# Reading a nanobody interface, edit by edit

The target is a stress-response A/B barrel domain-containing protein from Gammaproteobacteria, and the binder is a 119-residue nanobody.

Target sequence: MIRHILLIAFKPDTKPARIDAVRTAFLAIPHQVSGVTAVEWGENDSPEGRDDGFTHTVLMTFADEAARQRYLPHPDHDALKAIFRPVLARIIVLDYTLQAGDAVTV

Starting binder: QVQLQESGGGLVQAGGSLRLSCAASGYSFSTADFGWYRQAPGKEREFVAAITDSGGTFYADSVKGRFTISRDNAKNTVYLQMNSLKPEDTAVYYCAATYIRGYRVTTYWGQGTQVTVSS

Backbone model:
């Protein structure tokens, strides 16, 4: 299971409707790309002042490496980029493969 | 240093068609995303259409089904085919190129071309 994490800063003056179009496009991905098992959209509400001005996050889950390899060149991922990149000011992307013993649920 | 030059604007009657071109130079065309924006007098610049380096497209609702963005990597040119034009489409149309380098996104703009749709 692979986690794909985006930290997002939108361009100044990006309209709420454009941000909502980005949100909708990300949330559609699990229905469009086999092996993308979850997508979460988050607005940053951290009170700690350590977010470097990033305002939004996306957490995407791939079932396995084959799913990530299908997603990266996928036409629906490309369509998402066409919606997303015109309003993007900064982005950080971090991936990790979840290992046995690296998660605890209480 | 990316340079963008729009052309193909003009005066057209409502219901007519125009094709805008955006010639790009200075950096690798094939790695950039492109878009068209427009600005009417006294209004904010608004998004019209976008195309990615791999050909994915996205349109504003107001132009969907009437406008088509395309790119020709051999000619370093982006196009906007505008059909069924309305007086509301009257604006200066701008081409934009977007590049991602590291974690920063940079946008370059053309100088614009005027489109006027008469009733």
């Amino acid at each position: 299971m692979i986690r794909h994490i985006l930290l997002i800063a939108f361009k100044p003056d990006t309209k709420p409707a454009r941000i909502d179009a980005v949100r909708t496009a990300f949330l559609a991905i699990p229905h469009q790309v086999s092996g993308v098992t979850a997508v979460e959209w988050g607005e940053n509400d951290s009170p700690e002042g350590r977010d470097d001005g990033f305002t939004h996050t996306v957490l995407m889950t791939f079932a396995d490496e084959a799913a990530r390899q299908r997603y990266l060149p996928h036409p629906d991922h490309d369509a998402l980029k066409a919606i997303f990149r015109p309003v993007l000011a900064r982005i950080i992307v971090l991936d990790y493969t979840l290992q046995a013993g690296d998660a605890v649920t209480v | 240093q990316v340079q963008l030059q729009e052309s193909g604007g003009g005066l057209v009657q409502a219901g007519g068609s125009l094709r805008l071109s955006c010639a790009a130079s200075g950096y690798s065309f094939s790695t950039a995303d492109f878009g068209w924006y427009r600005q009417a007098p006294g209004k904010e610049r608004e998004f019209v259409a976008a195309i990615t380096d791999s050909g994915g497209t996205f349109y504003a609702d107001s132009v969907k089904g009437r406008f088509t963005i395309s790119r020709d990597n051999a000619k370093n040119t982006v196009y906007l085919q505008m059909n069924s034009l309305k007086p509301e489409d009257t604006a200066v149309y701008y081409c934009a190129a977007t590049y991602i380098r590291g974690y920063r996104v940079t946008t370059y703009w053309g100088q614009g071309t005027q489109v006027t749709v008469s009733s």

The site centres on a helical stretch of the target that presents Asp78, Lys81, Ala82, Ile83, Arg85 and Pro86. It continues through Leu88 into a strand running from Ala89 to Ile92, and also takes in Lys11, Lys15 and Arg18. Numbering is sequential along each chain and follows no antibody scheme.

Every structure and binding verdict here comes from prediction, and none has been measured. Each variant is made from, and compared with, the best design so far, called the incumbent. The first incumbent is the starting binder, which cannot be placed on the target with confidence.

## Glutamate in place of Gly56

The variant with glutamate in place of Gly56 shows poorer predicted binding. The edit adds bulk and negative charge to the binder's CDR2 loop. Neither version has a reliable pose, so no contact explains the loss.

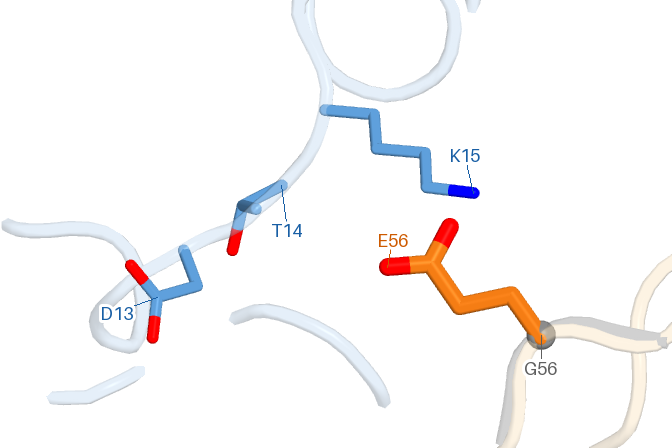
Glutamate (orange) in place of Gly56 (gray), with the old binder laid onto the new pose and target Asp13, Thr14 and Lys15 in blue. Throughout, dashed lines are the polar contacts of just the one model drawn; the text goes by what most predictions agree on, which may be fewer bonds.

## Threonine in place of Asp53

For threonine in place of Asp53, the predicted verdict is an impaired binder. Placement is uncertain before and after. One plausible reading is that CDR2 gives up a negative charge that suits a site rich in lysine and arginine.

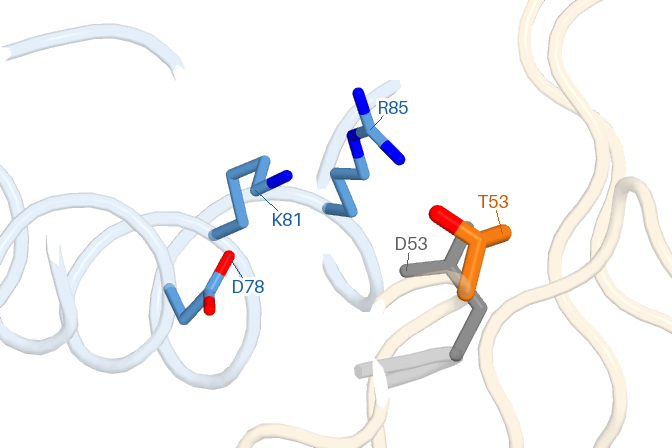
Threonine in place of Asp53, with target Asp78, Lys81 and Arg85.

## Leucine in place of Gly56

Leucine in place of Gly56 is flagged as a predicted loss of affinity. The pose remains unresolved. Since a neutral side chain also does harm at this CDR2 position, charge alone seems unlikely to be the trouble.

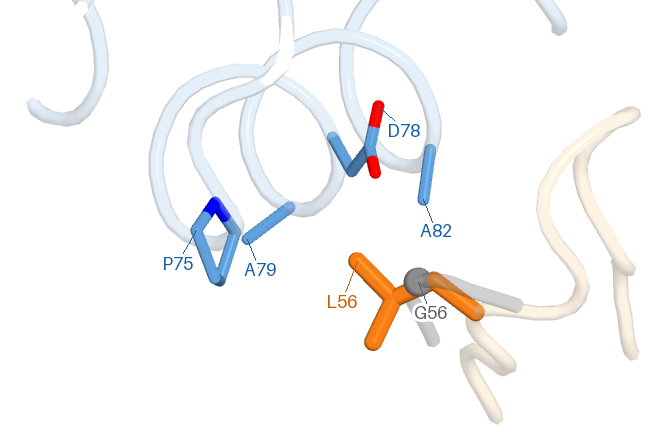
Leucine in place of Gly56, with target Pro75, Asp78, Ala79 and Ala82.

## Leucine in place of Phe58

With leucine in place of Phe58, the binder's modelled hold on the target is neither tighter nor looser. A definite pose does emerge, with this smaller CDR2 side chain resting against target Ala82 and Ile83. That contact brings no clear advantage, and the edit is not kept.

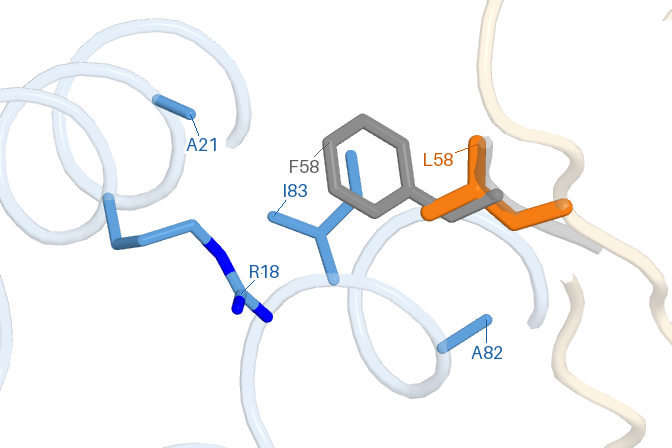
Leucine in place of Phe58, with target Arg18, Ala21, Ala82 and Ile83.

## Methionine in place of Phe58

Against the incumbent, methionine in place of Phe58 is predicted to leave binding about the same. Methionine is more flexible than phenylalanine but still large and hydrophobic, and the binder's position stays uncertain.

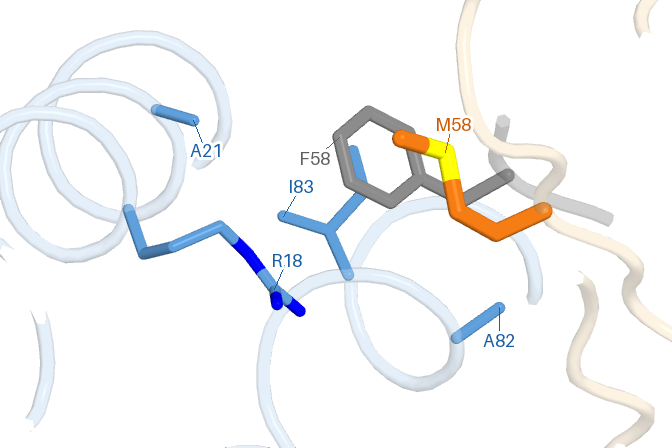
Methionine in place of Phe58, with target Arg18, Ala21, Ala82 and Ile83.

## Glycine in place of Ala50

If you put glycine in place of Ala50, predicted binding goes down. There are no dependable contacts to compare. Removing the methyl group may loosen the base of CDR2, since glycine gives a backbone more freedom.

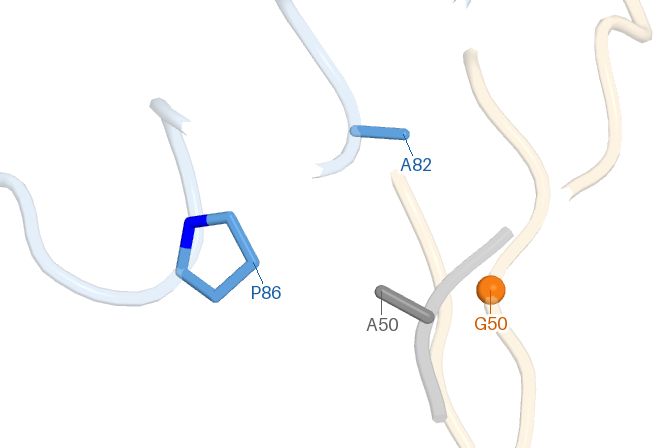
Glycine in place of Ala50, with target Ala82 and Pro86.

## Tryptophan in place of Val105

The variant with tryptophan in place of Val105 shows weaker computed binding. A compact, branched side chain in the binder's CDR3 loop becomes a large aromatic one. It may be too bulky, although neither design settles clearly enough on the target to show this.

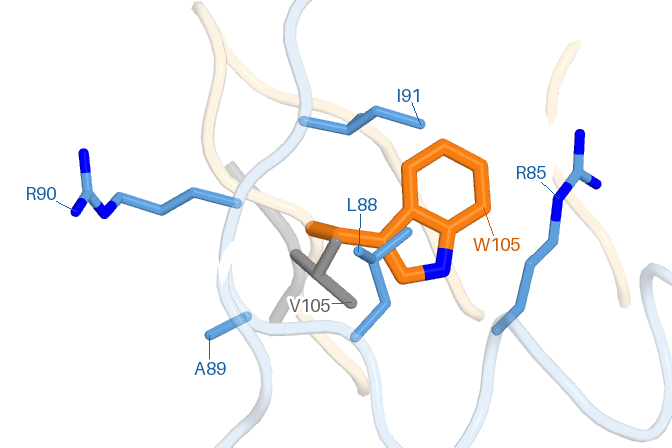
Tryptophan in place of Val105, with target Arg85 and Leu88 through Ile91.

## Asparagine in place of Phe58

For asparagine in place of Phe58, the predicted verdict is a greatly improved binder. The previously uncertain pose becomes well defined, with Asn58 of CDR2 lying against Ala82 and Ile83 on the target helix.

Leucine reaches the same residues without the gain, so these contacts are not the whole explanation. The position may be partly exposed to water, where a short polar amide would fit better than phenylalanine, leucine or methionine. This variant becomes the incumbent.

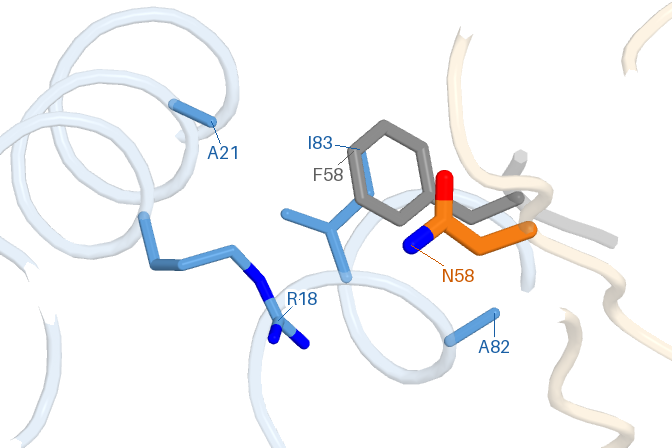
Asparagine in place of Phe58, with target Arg18, Ala21, Ala82 and Ile83.

## Leucine in place of Thr57

Leucine in place of Thr57 is flagged as making little difference to predicted affinity. In CDR2, threonine only grazes target Ala82, and leucine only grazes Ala79 and Ala82. Extra hydrophobic surface probably earns little when so little of it meets the target. Thr57 stays.

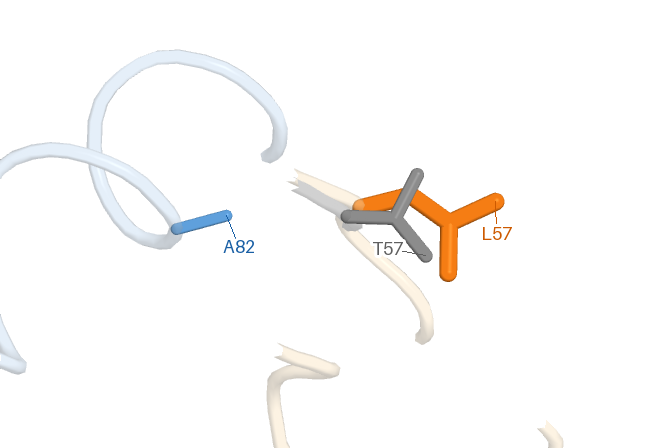
Leucine in place of Thr57, with target Ala82.

## Threonine in place of Ser54

With threonine in place of Ser54, the predicted hold is essentially unchanged. Either residue at this CDR2 position hydrogen-bonds to target Asp78 and Lys81. Both carry a hydroxyl, and threonine's additional methyl group appears to add nothing, so serine remains.

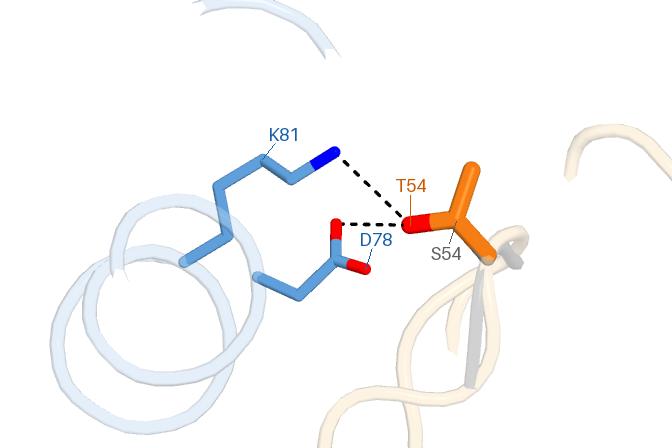
Threonine in place of Ser54, with target Asp78 and Lys81.

## Lysine in place of Arg104

Against the incumbent, lysine in place of Arg104 is predicted to give an equivalent binder. In CDR3, Arg104 packs against target Arg90, bringing positive charges close together. Lysine merely brushes target Ala89 and Arg90. Reduced repulsion and lost packing may cancel out, and arginine is retained.

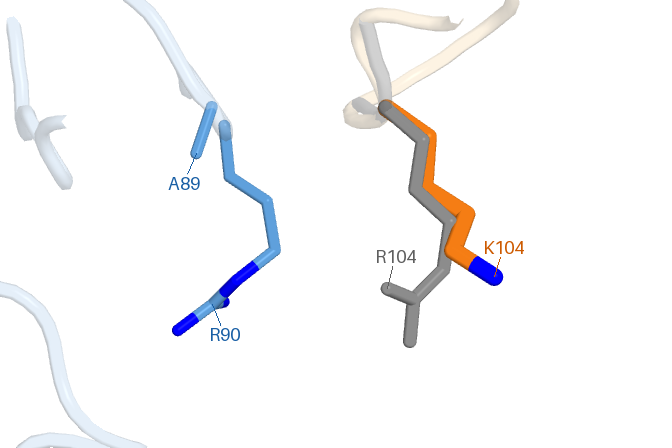
Lysine in place of Arg104, with target Ala89 and Arg90.

## Glutamate in place of Asp33

If you put glutamate in place of Asp33, binding is expected to fall. In CDR1, Asp33 forms a salt bridge with target Arg85. Glutamate keeps that bridge and adds packing against the arginine.

Elsewhere, however, binder Asp53 loses its own bridge to Arg85 and pairs with target Lys81. The longer side chain probably upsets a shared arrangement around the arginine, a reminder to inspect the neighbours of even a conservative edit.

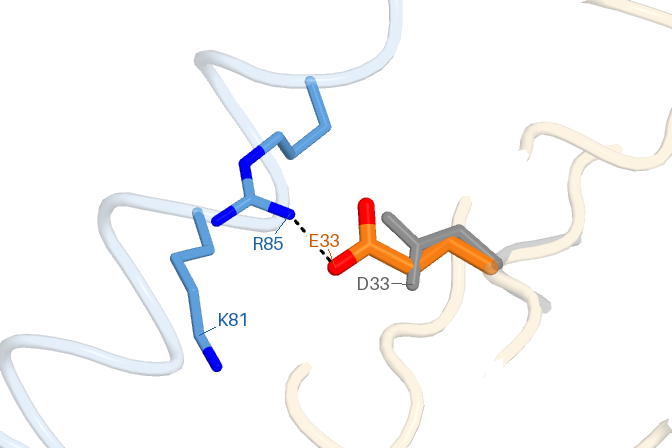
Glutamate in place of Asp33, with target Lys81 and Arg85.

## Asparagine in place of Ser54

The variant with asparagine in place of Ser54 shows about the same predicted binding. Serine's hydrogen bonds to target Asp78 and Lys81 give way to glancing contact. Those bonds may be worth little because water can satisfy the same groups. The incumbent stands.

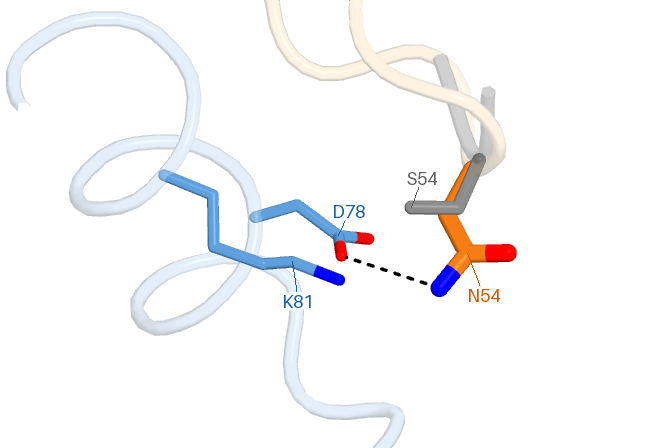
Asparagine in place of Ser54, with target Asp78 and Lys81.

## Threonine in place of Tyr103

For threonine in place of Tyr103, the computed verdict is an improved binder. In CDR3, tyrosine makes a backbone-to-backbone hydrogen bond with target Ile91 and leans on Ile92. Threonine preserves the bond and packs against both isoleucines.

Threonine branches at its beta carbon, a shape that favors an extended backbone, so it may support pairing with the target strand as well as fitting it more closely. Thr103 joins Asn58 in the incumbent.

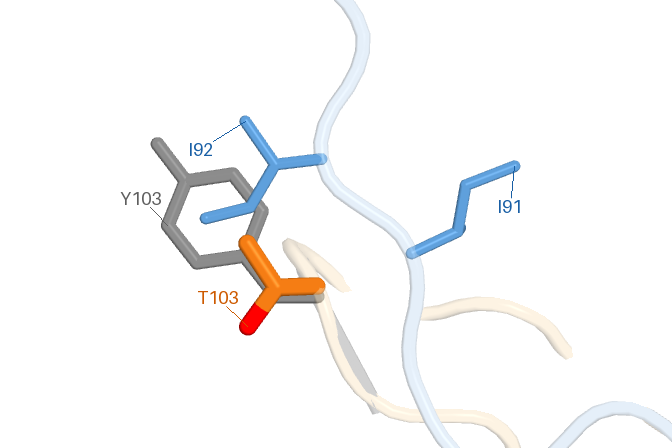
Threonine in place of Tyr103, with target Ile91 and Ile92.

## Aspartate in place of Thr107

Aspartate in place of Thr107 is flagged as a predicted gain in affinity. This CDR3 residue faces Lys11 in a target loop, and threonine's hydrogen bond to it becomes a salt bridge. The added attraction between opposite charges is the likely cause. Asp107 is carried forward.

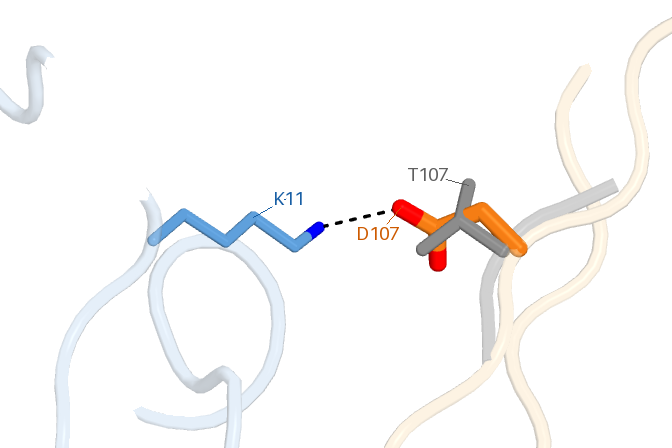
Aspartate in place of Thr107, with target Lys11.

## Asparagine in place of Asp107

With asparagine in place of Asp107, the modelled hold is looser. The salt bridge disappears, leaving only faint contact with target Lys11. Asparagine is nearly the same size as aspartate but neutral, which points to charge as the useful property here. Asp107 stays.

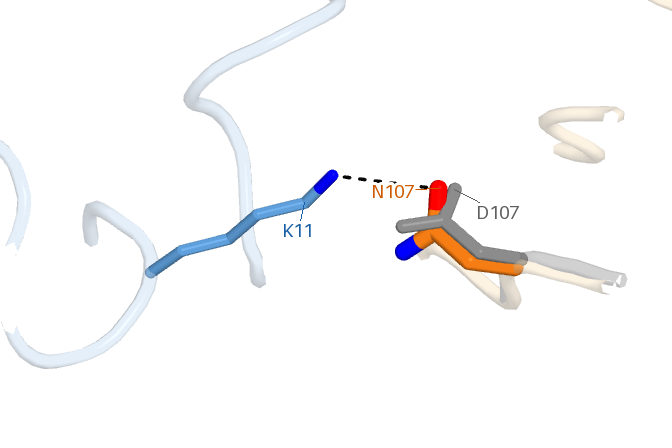
Asparagine in place of Asp107, with target Lys11.

## Aspartate in place of Val105

Against the incumbent, aspartate in place of Val105 is predicted to make a far poorer binder. Valine nestles against target Leu88 and Ala89, and its backbone hydrogen-bonds to that of Ala89. With aspartate, the binder can no longer be placed reliably. Stripping water from a charged group to press it onto this nonpolar patch is probably too costly.

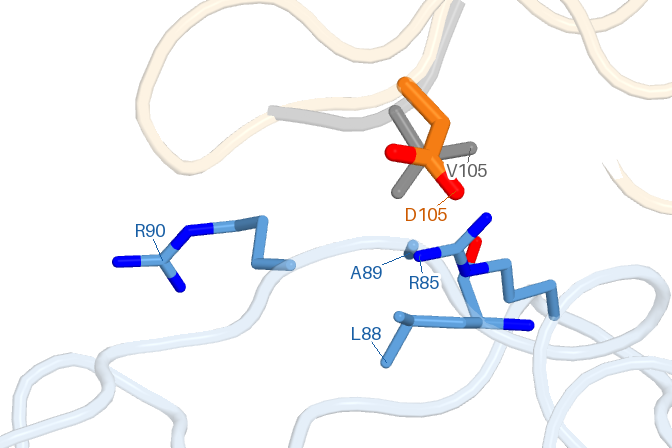
Aspartate in place of Val105, with target Arg85, Leu88, Ala89 and Arg90.

## Threonine in place of Val105

If you put threonine in place of Val105, predicted binding stays put. Threonine keeps the packing on target Leu88 and the backbone bond to Ala89, while trading packing on Ala89 for hydrogen bonds to the backbone of both residues. Read alongside tryptophan and aspartate, this suggests a preference for a small, branched, uncharged side chain. Valine remains.

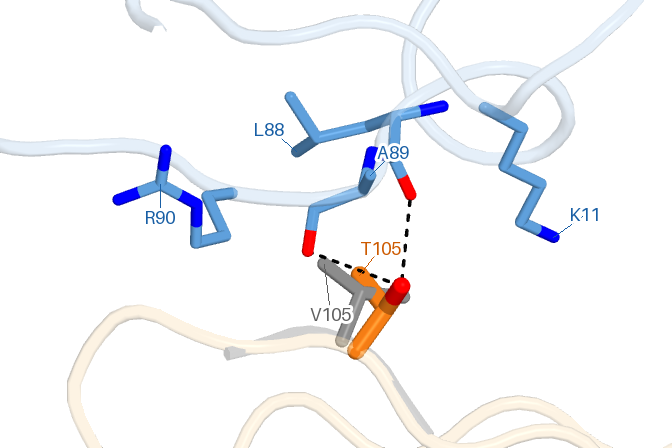
Threonine in place of Val105, with target Lys11, Leu88, Ala89 and Arg90.

## Tyrosine in place of Gly56

The variant with tyrosine in place of Gly56 shows much poorer predicted binding. Glycine skims target Asp78 and Ala82, whereas tyrosine presses against Asp78, Ala79 and Ala82. Binder Asp53 also gains a salt bridge to target Lys81.

Yet binder Phe47 loses its packing on target Pro86, and binder Asn58 its packing on target Ile83. The ring may prop the binder away from that end of the helix. Together with the glutamate and leucine variants, this suggests that position 56 needs glycine's small size or backbone freedom.

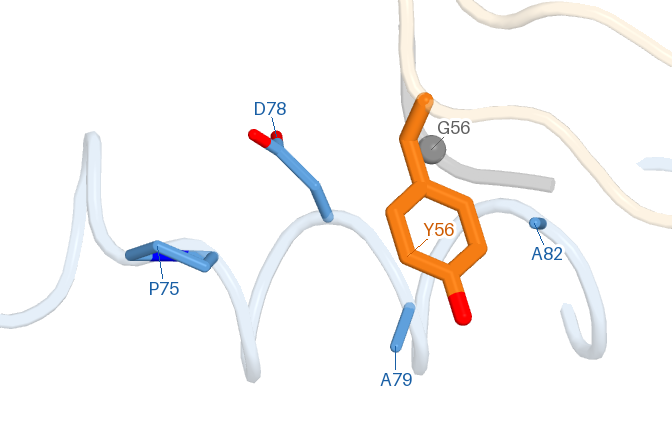
Tyrosine in place of Gly56, with target Pro75, Asp78, Ala79 and Ala82.

## The resulting design

The best design of the series carries asparagine in place of Phe58, threonine in place of Tyr103 and aspartate in place of Thr107. It is predicted to bind far better than the starting binder, and its interface is modelled with confidence.

Final binder: QVQLQESGGGLVQAGGSLRLSCAASGYSFSTADFGWYRQAPGKEREFVAAITDSGGTNYADSVKGRFTISRDNAKNTVYLQMNSLKPEDTAVYYCAATYIRGTRVTDYWGQGTQVTVSS

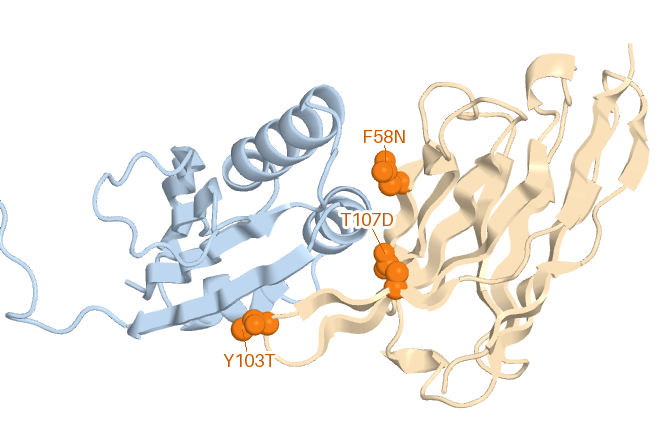
The whole final complex, with the target in pale blue, the binder in pale orange and the side chains that differ from the start as orange spheres.

## What this target wants from a binder

The predictions favor acidic binder residues opposite several of the target's positive charges: Asp33 and Asp53 at Arg85, Asp107 at Lys11, and framework Glu44 at Lys15. Length appears to matter at position 33 and charge at 107, while Glu44 is untested.

Along the target helix, they favor a short polar asparagine at binder position 58, against target Ala82 and Ile83, with glycine at 56 and alanine retained at 50. Binder Phe47, Thr52 and Ile100 supply further packing, though no variant probes them.

Along the target strand, they favor backbone pairing through compact, beta-branched binder residues: threonine at 103, and valine or threonine at 105. Binder positions 54, 57 and 104 tolerate the alternatives tried.

The predictions argue against added bulk at binder position 56, a large ring or negative charge at 105, a longer acid at 33, and removal of the charge at 53 or 107. They also warn against gaining a local contact at the expense of contacts elsewhere in the interface.